# Side-chain substitutions in a nanobody against a Labrys phospholipase

The nanobody covered a surface of a phospholipase from Labrys that consists mostly of loops, with a short stretch of helix and a residue from a strand. Small and nonpolar side chains there sit alongside aromatic rings, and the helix adds negative charge.

Target sequence: MTDPVTHGLVILLHGVAAFGYDLDPLAGVLRRSLPHTAVIAPDAPFAYERGPGRQWYSLEGVTPENRLARIAAARPAFDALIRSLVDAHGLADRLDRVALVGFSQGATLAFDAVARGPWPVGALVLLSGRFVAPEPFTPALATPVLLVHGSADEAVPSEETRRARAMLQEAAMTVESHIVRGVGHTISPTGMKLTRRFLRERL

Starting nanobody: EVQLVESGGGLVQPGGSLTLSCAASGFTVSSFYNAWYRQAPGKKRELVAYIERRGDTFYMKSVKGRFTISRDNAKNSVYLQMNSLRAEDTAVYYCAAVEPWLIENYWGQGTLVTVSS

Predicted starting complex, target first:
């Protein structure tokens, strides 16, 4: 017996040295709010080198100068994973019903996927990410973007989110941005509420 | 305050067995990933084994099949059963509690395991 066809799909993309299930609190909030939408948090494809968890790309020896190349090299595995999930939910022809929600390293990959292409998803949520302008910069212009970052984030400075907002606004994309005062490197209750509201409006 | 206290290290002959214990206080072990690391003289600290929050385990290649990590939530403790010990297993063993994506660990003080004839 096959699962019912869903109206949409939200893919949650975890940070470095973690598993998809570390996003279960956010997944729970979204599932309650979006009852006809599948919410899936896959594990990243690569083992973290220095401990438990998975990662989208290695941080060993990463520099500002080589980060874009590392992100670009990680895209084939990322794309294969996203394609598999989209296909399994019957949404290959309805990417407007798919949302990507990335935290930290997962936000970095989700940003590249939409800003370089070819992922014209219905919504993009970027939580506490470090962002590198892709080459080429060929964004899915119709994809609305929510950016959220904690002002006290010591792992990823909130200036990353301010810079990404400016880049997307310059491209005339729809972007909403929030800096949450006093929050460190985490998905805060405020971040979860913003994500829930944003996705309810777009899916 | 978070504390991890290892015990059970000592001198053992090659082929022998030893059980390391790690008692946690100030937090619940099942809320973290739990790991054992080791550091041999003159070497970098290396991951030996971990147990993630759902109970799945990982072992470095050289210990797989010989070592078993386990967690007892009722005792708030993590264990490393070491069988078929070899001289190259000689190291200080550290228990760690690992938070996802923050990549900082809480560490114990270490316990010495010496495998020698």

Numbering is sequential along each chain and follows no antibody scheme. On the target, the site included the loop from His14 to Phe19, the helical residues Tyr21 to Asp24, a loop around Pro52, and Phe103 in the strand. All structures and outcomes were computed rather than measured, with each substitution judged by comparing the scores of predicted interfaces. Every trial was made on the best design so far, called the current lead, which at first was the starting nanobody.

## Trial 1: Tyr33Phe

With Tyr33Phe in CDR1, the modelled interface deteriorated sharply. The tyrosine had rested against the target's Phe19, Tyr21 and Pro52 and formed a hydrogen bond to Asp22, whereas the variant could not be placed reliably. Phenylalanine keeps the ring and lacks only the hydroxyl, which suggests that the bond to Asp22 mattered greatly.

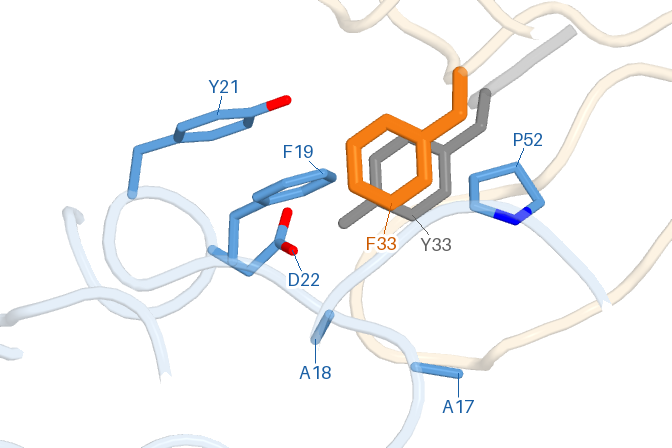
Tyr33Phe, with the old side chain in gray, the new one in orange, and target residues Ala17, Ala18, Phe19, Tyr21, Asp22 and Pro52 in blue. Only one of the repeated predictions is pictured each time, with dashes for its possible hydrogen bonds; the text goes by what most predictions agree on, which may be fewer bonds.

## Trial 2: Tyr50Arg

Tyr50Arg in CDR2 ranked far lower than the current lead. The binder's Tyr50 had lain against target residues Phe19, Gly51 and Pro52; with arginine, the prediction settled on no dependable arrangement. A flexible, charged side chain is probably a poor partner for this largely nonpolar patch.

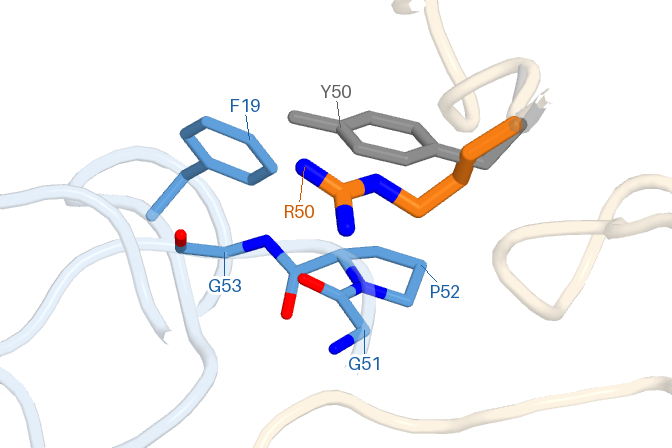
Tyr50Arg, laid onto the earlier design's pose, with target residues Phe19, Gly51, Pro52 and Gly53.

## Trial 3: Phe58Asp

Phe58Asp in CDR2 came out ahead in the prediction and became the current lead. Neither side chain touched the target consistently, so direct contacts do not explain the gain. Exchanging a hydrophobic ring for a small acid may have acted through the nanobody's own surface or loop shape.

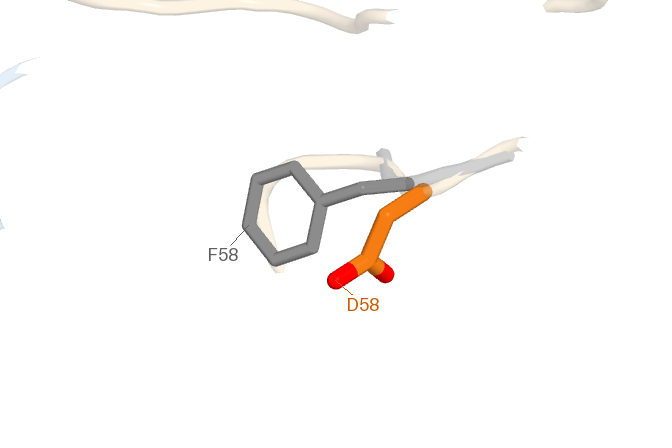
Phe58Asp, with no target residue near enough to be drawn.

## Trial 4: Val98Phe

The CDR3 substitution Val98Phe was inferior by the score and was not kept. Phenylalanine still met the target's Pro52, as valine had, but contacts were lost further along the loop. The binder's Pro100 no longer touched target Ala18, and its Trp101 lost a main-chain hydrogen bond to target Ala17. The larger ring seems to have displaced its neighbours, a reminder to look beyond the substituted residue.

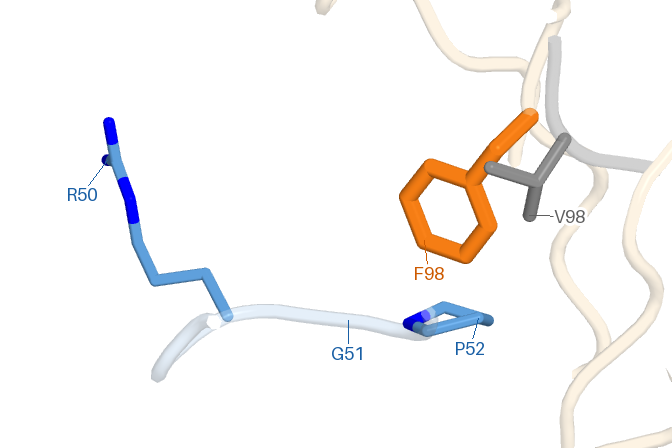
Val98Phe beside target residues Arg50, Gly51 and Pro52.

## Trial 5: Arg54Val

Arg54Val in CDR2 made the modelled interaction weaker. Both residues leaned on the target's Tyr21, so the contacts offer no clear explanation. Arginine had formed a salt bridge with target Asp24 in the starting design, though not in the current lead, and losing a positive charge near that acid may still have been costly.

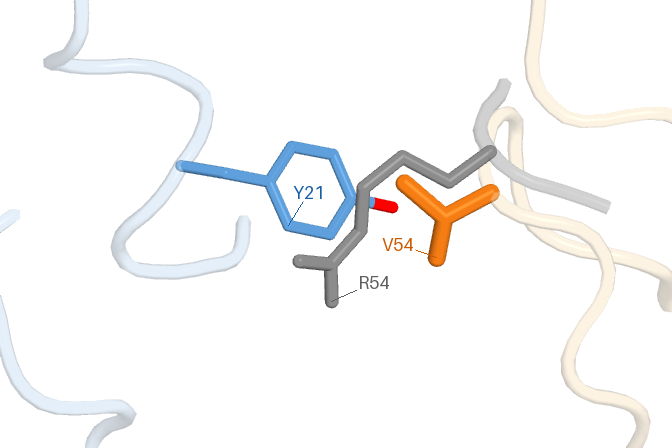
Arg54Val with the target's Tyr21.

## Trial 6: Tyr50Ile

Tyr50Ile came out far behind in the prediction. In the current lead, the tyrosine covered the target's Phe19 and Pro52, while the variant had no trustworthy position on the target. Isoleucine is nonpolar but branched and has no flat face, so hydrophobicity alone appears insufficient here.

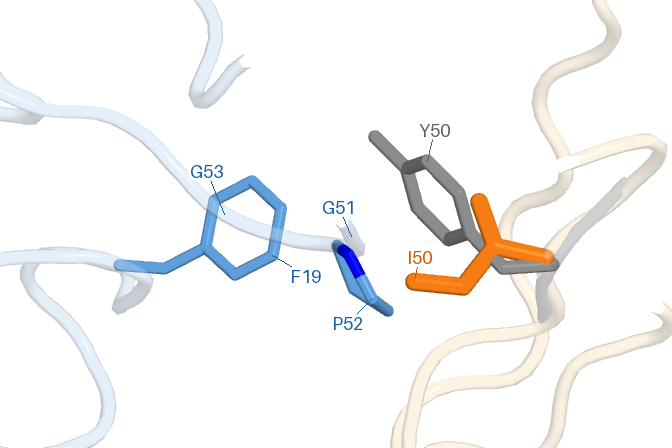
Tyr50Ile, superposed on the earlier design's pose, with target residues Phe19, Gly51, Pro52 and Gly53.

## Trial 7: Pro100Leu

After Pro100Leu in CDR3, the modelled interaction got much weaker. Proline had sat against the target's Ala18 and Asp22, and without it the arrangement of the complex became uncertain. Because its ring restricts the backbone, proline may have held the neighbouring Trp101 in position for main-chain hydrogen bonds to target Val16 and Ala17.

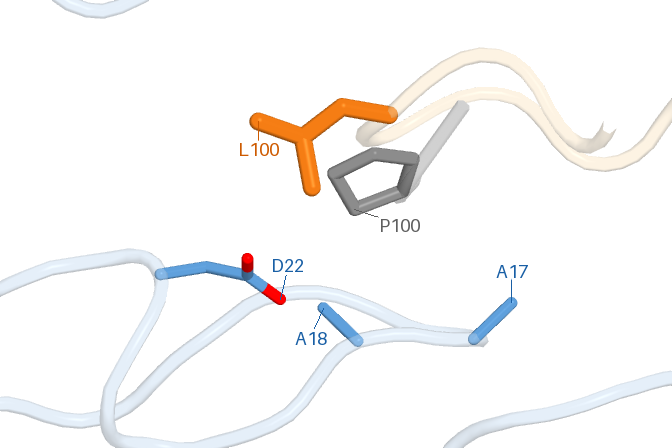
Pro100Leu near target residues Ala17, Ala18 and Asp22.

## Trial 8: Pro100Thr

Pro100Thr was far inferior by the score. Threonine is closer to proline in size and could in principle donate a hydrogen bond to the target's Asp22. Yet proline's contacts with Ala18 and Asp22 gave way to an unreliable model, consistent with a need for the ring's shape or stiffness.

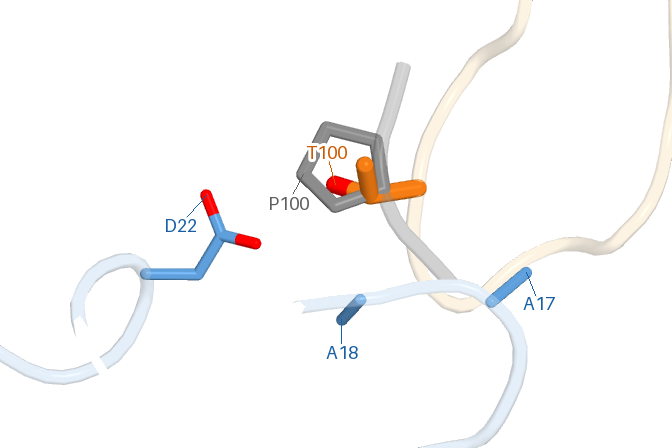
Pro100Thr with the target's Ala17, Ala18 and Asp22.

## Trial 9: Tyr50Asn

Tyr50Asn caused a large deterioration in the modelled interface. No convincing docking replaced the one in which tyrosine met the target's Phe19 and Pro52. Asparagine can form hydrogen bonds, as tyrosine can, but is probably too short and polar to cover those rings.

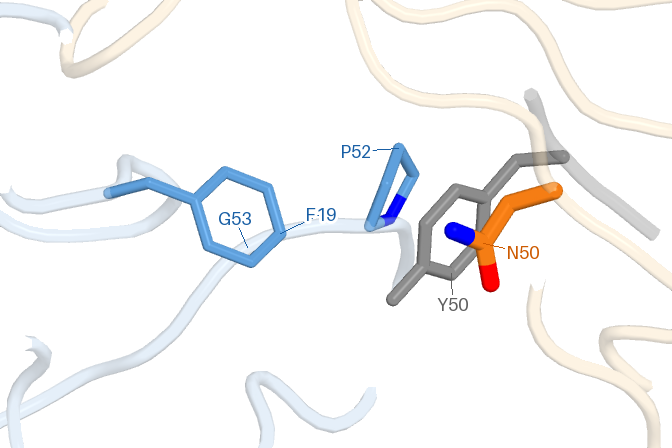
Tyr50Asn alongside target residues Phe19, Pro52 and Gly53.

## Trial 10: Trp101Phe

With Trp101Phe in CDR3, the modelled interface improved, and the substitution joined Asp58 in the current lead. Tryptophan had nestled among the target's Gly15, Ala18, Asp22, Leu23 and Phe103. Phenylalanine gave up Leu23, gained His14 and kept the rest, along with the main-chain hydrogen bonds to Val16 and Ala17. The smaller ring may fit more comfortably against this target loop while still burying nonpolar surface.

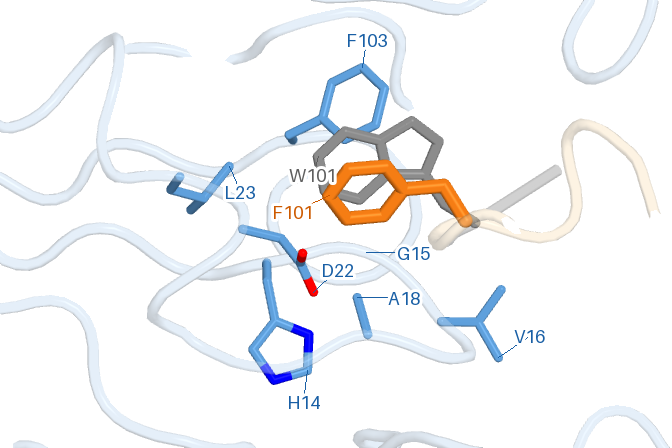
Trp101Phe among target residues His14, Gly15, Val16, Ala18, Asp22, Leu23 and Phe103.

## Trial 11: Tyr50His

The Tyr50His variant ranked much lower than the current lead. Histidine stayed in touch with the target's Pro52 but lost the contact that tyrosine made with Phe19. Although aromatic, its smaller and more polar ring apparently could not bridge the two target loops.

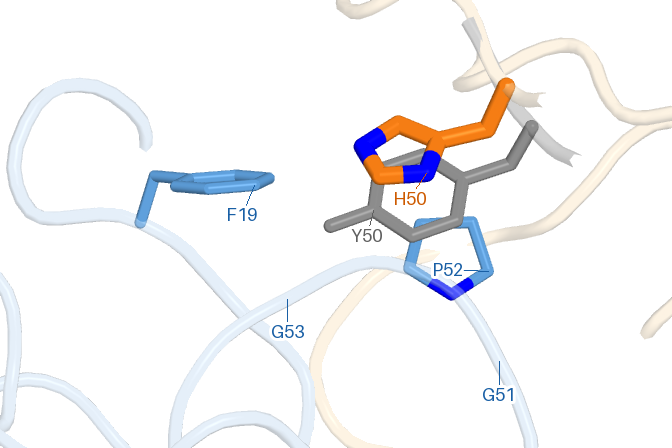
Tyr50His with target residues Phe19, Gly51, Pro52 and Gly53.

## Trial 12: Val98Ala

Val98Ala left the design far behind in the prediction. Valine had pressed against the target's Pro52, but trimming it to a methyl group left the nanobody's placement in doubt. Together with Val98Phe, this suggests a size preference: enough bulk to reach Pro52, but not enough to disturb CDR3.

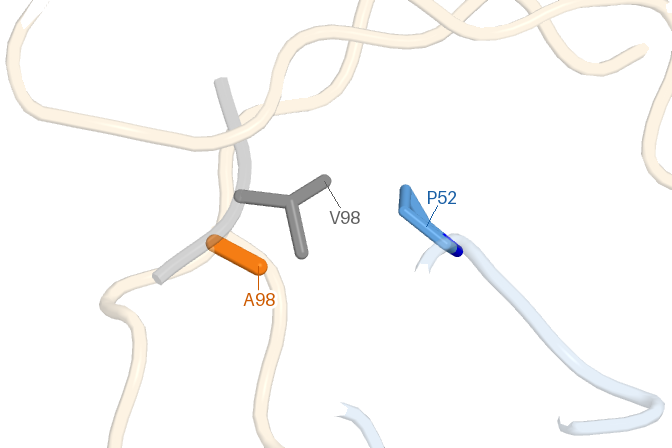
Val98Ala and the target's Pro52.

## Trial 13: Tyr50Trp

By the score, Tyr50Trp was greatly inferior. Where tyrosine had fitted against the target's Phe19 and Pro52, tryptophan yielded no reliable complex. Its fused rings may be too bulky, and the variants at this position collectively point to a need for tyrosine's particular size and shape.

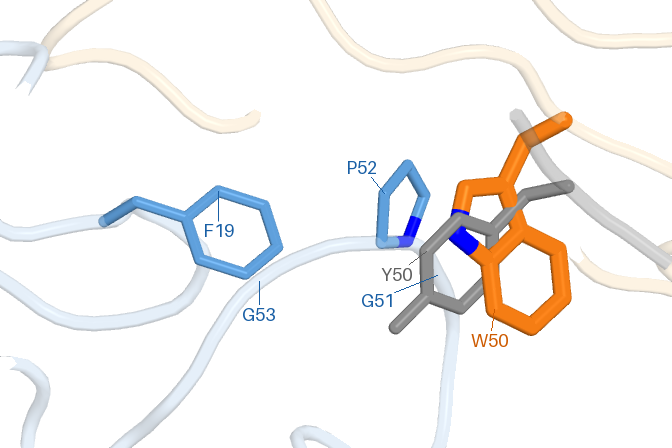
Tyr50Trp near target residues Phe19, Gly51, Pro52 and Gly53.

## Trial 14: Pro100Val

Pro100Val weakened the modelled interaction severely. The model was too uncertain to show whether valine could take over proline's contacts with target Ala18 and Asp22. Valine is nonpolar and similar in size, so this result, like those for leucine and threonine, suggests that proline's backbone constraint was what counted.

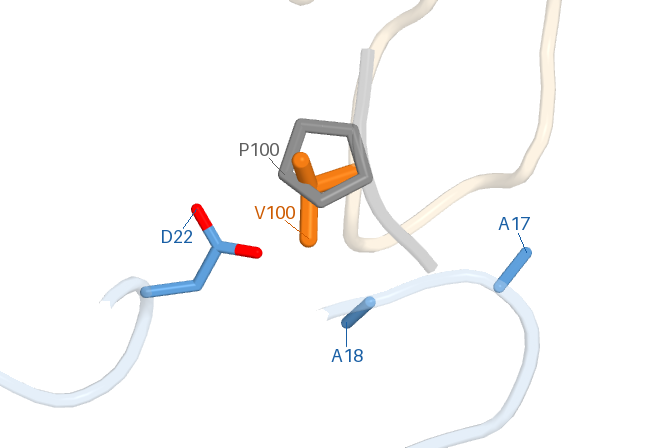
Pro100Val beside target residues Ala17, Ala18 and Asp22.

## Trial 15: Asp56Gly

Asp56Gly in CDR2 ranked higher and was carried forward with Asp58 and Phe101. Position 56 made no persistent contact with the target before or after, leaving the cause open. Glycine permits backbone angles that other residues disfavor and may have eased the CDR2 turn; removing a negative charge might also suit a site bearing acids.

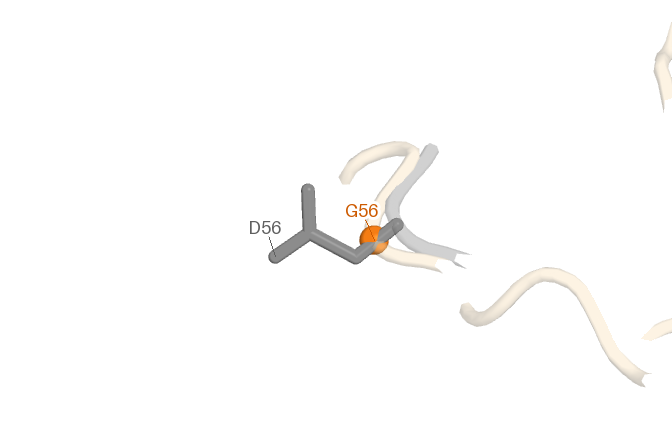
Asp56Gly, with no target residue close enough to appear.

## Trial 16: Arg54Asn

With Arg54Asn, the design ranked far lower. In the current lead, arginine lay against the target's Tyr21 and formed a salt bridge with Asp24, whereas the variant could not be positioned with any certainty. Asparagine has neither the charge nor the long aliphatic stem, so it plausibly served neither role.

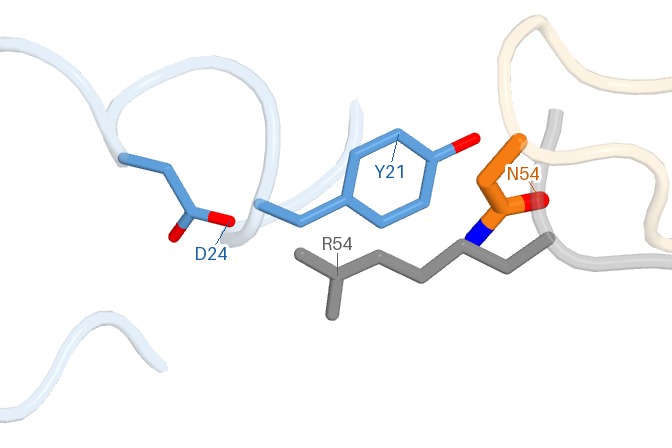
Arg54Asn with target residues Tyr21 and Asp24.

## Trial 17: Arg53Val

Arg53Val in CDR2 made the modelled interface deteriorate greatly. Arginine had rested on the target's Tyr21, hydrogen-bonded to it through the binder's backbone, and formed a salt bridge with Asp22. Valine only grazed Tyr21. Even the backbone bond disappeared, suggesting that the long, charged side chain had helped hold CDR2 against the helix.

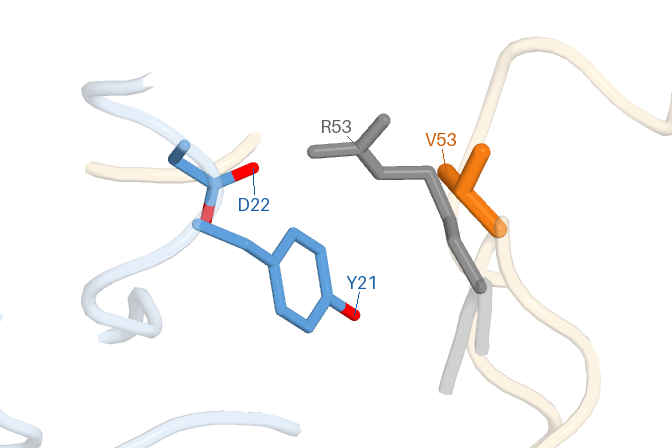
Arg53Val beside target residues Tyr21 and Asp22.

## Trial 18: Arg54Phe

Arg54Phe came out behind in the prediction and was set aside. The ring preserved contact with the target's Tyr21 but could not replace the salt bridge to Asp24. Phenylalanine and valine both cost less than asparagine, although valine was tested on an earlier lead, so nonpolar contact may recover part of arginine's contribution.

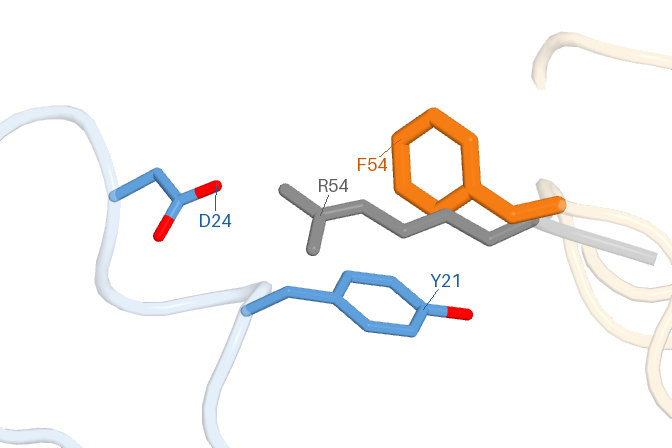
Arg54Phe near target residues Tyr21 and Asp24.

## The resulting design and what the target wants

The best design overall combined Phe58Asp, Trp101Phe and Asp56Gly. It ranked far higher than the starting nanobody, and its interface was predicted with confidence.

Final sequence: EVQLVESGGGLVQPGGSLTLSCAASGFTVSSFYNAWYRQAPGKKRELVAYIERRGGTDYMKSVKGRFTISRDNAKNSVYLQMNSLRAEDTAVYYCAAVEPFLIENYWGQGTLVTVSS

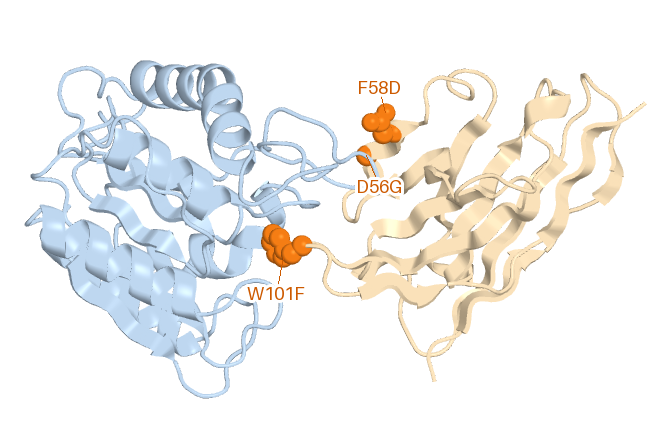
The whole final complex, with the target in pale blue, the binder in pale orange, and the side chains that differ from the start as orange spheres.

The predictions favor tyrosines at binder positions 33 and 50 to span the target's Phe19 and Pro52, with Tyr33 also offering its hydroxyl to Asp22. Along the target's helix, they favor arginines at binder positions 53 and 54, which lie against Tyr21 and pair with Asp22 and Asp24, respectively. In CDR3, they favor a medium-sized valine at 98, proline at 100, and phenylalanine over tryptophan at 101, where the main chain bonds to target Val16 and Ala17. Away from direct contact, glycine at 56 and aspartate at 58 were preferred for uncertain reasons.

The binder's Tyr37, Leu47, Glu52 and Leu102 also touched the target in the final model, but their preferences were not tested. The changes to avoid, according to the predictions, are removing the hydroxyl at 33, replacing Tyr50 or Pro100, making residue 98 much larger or smaller, and exchanging either arginine at 53 or 54 for a neutral side chain.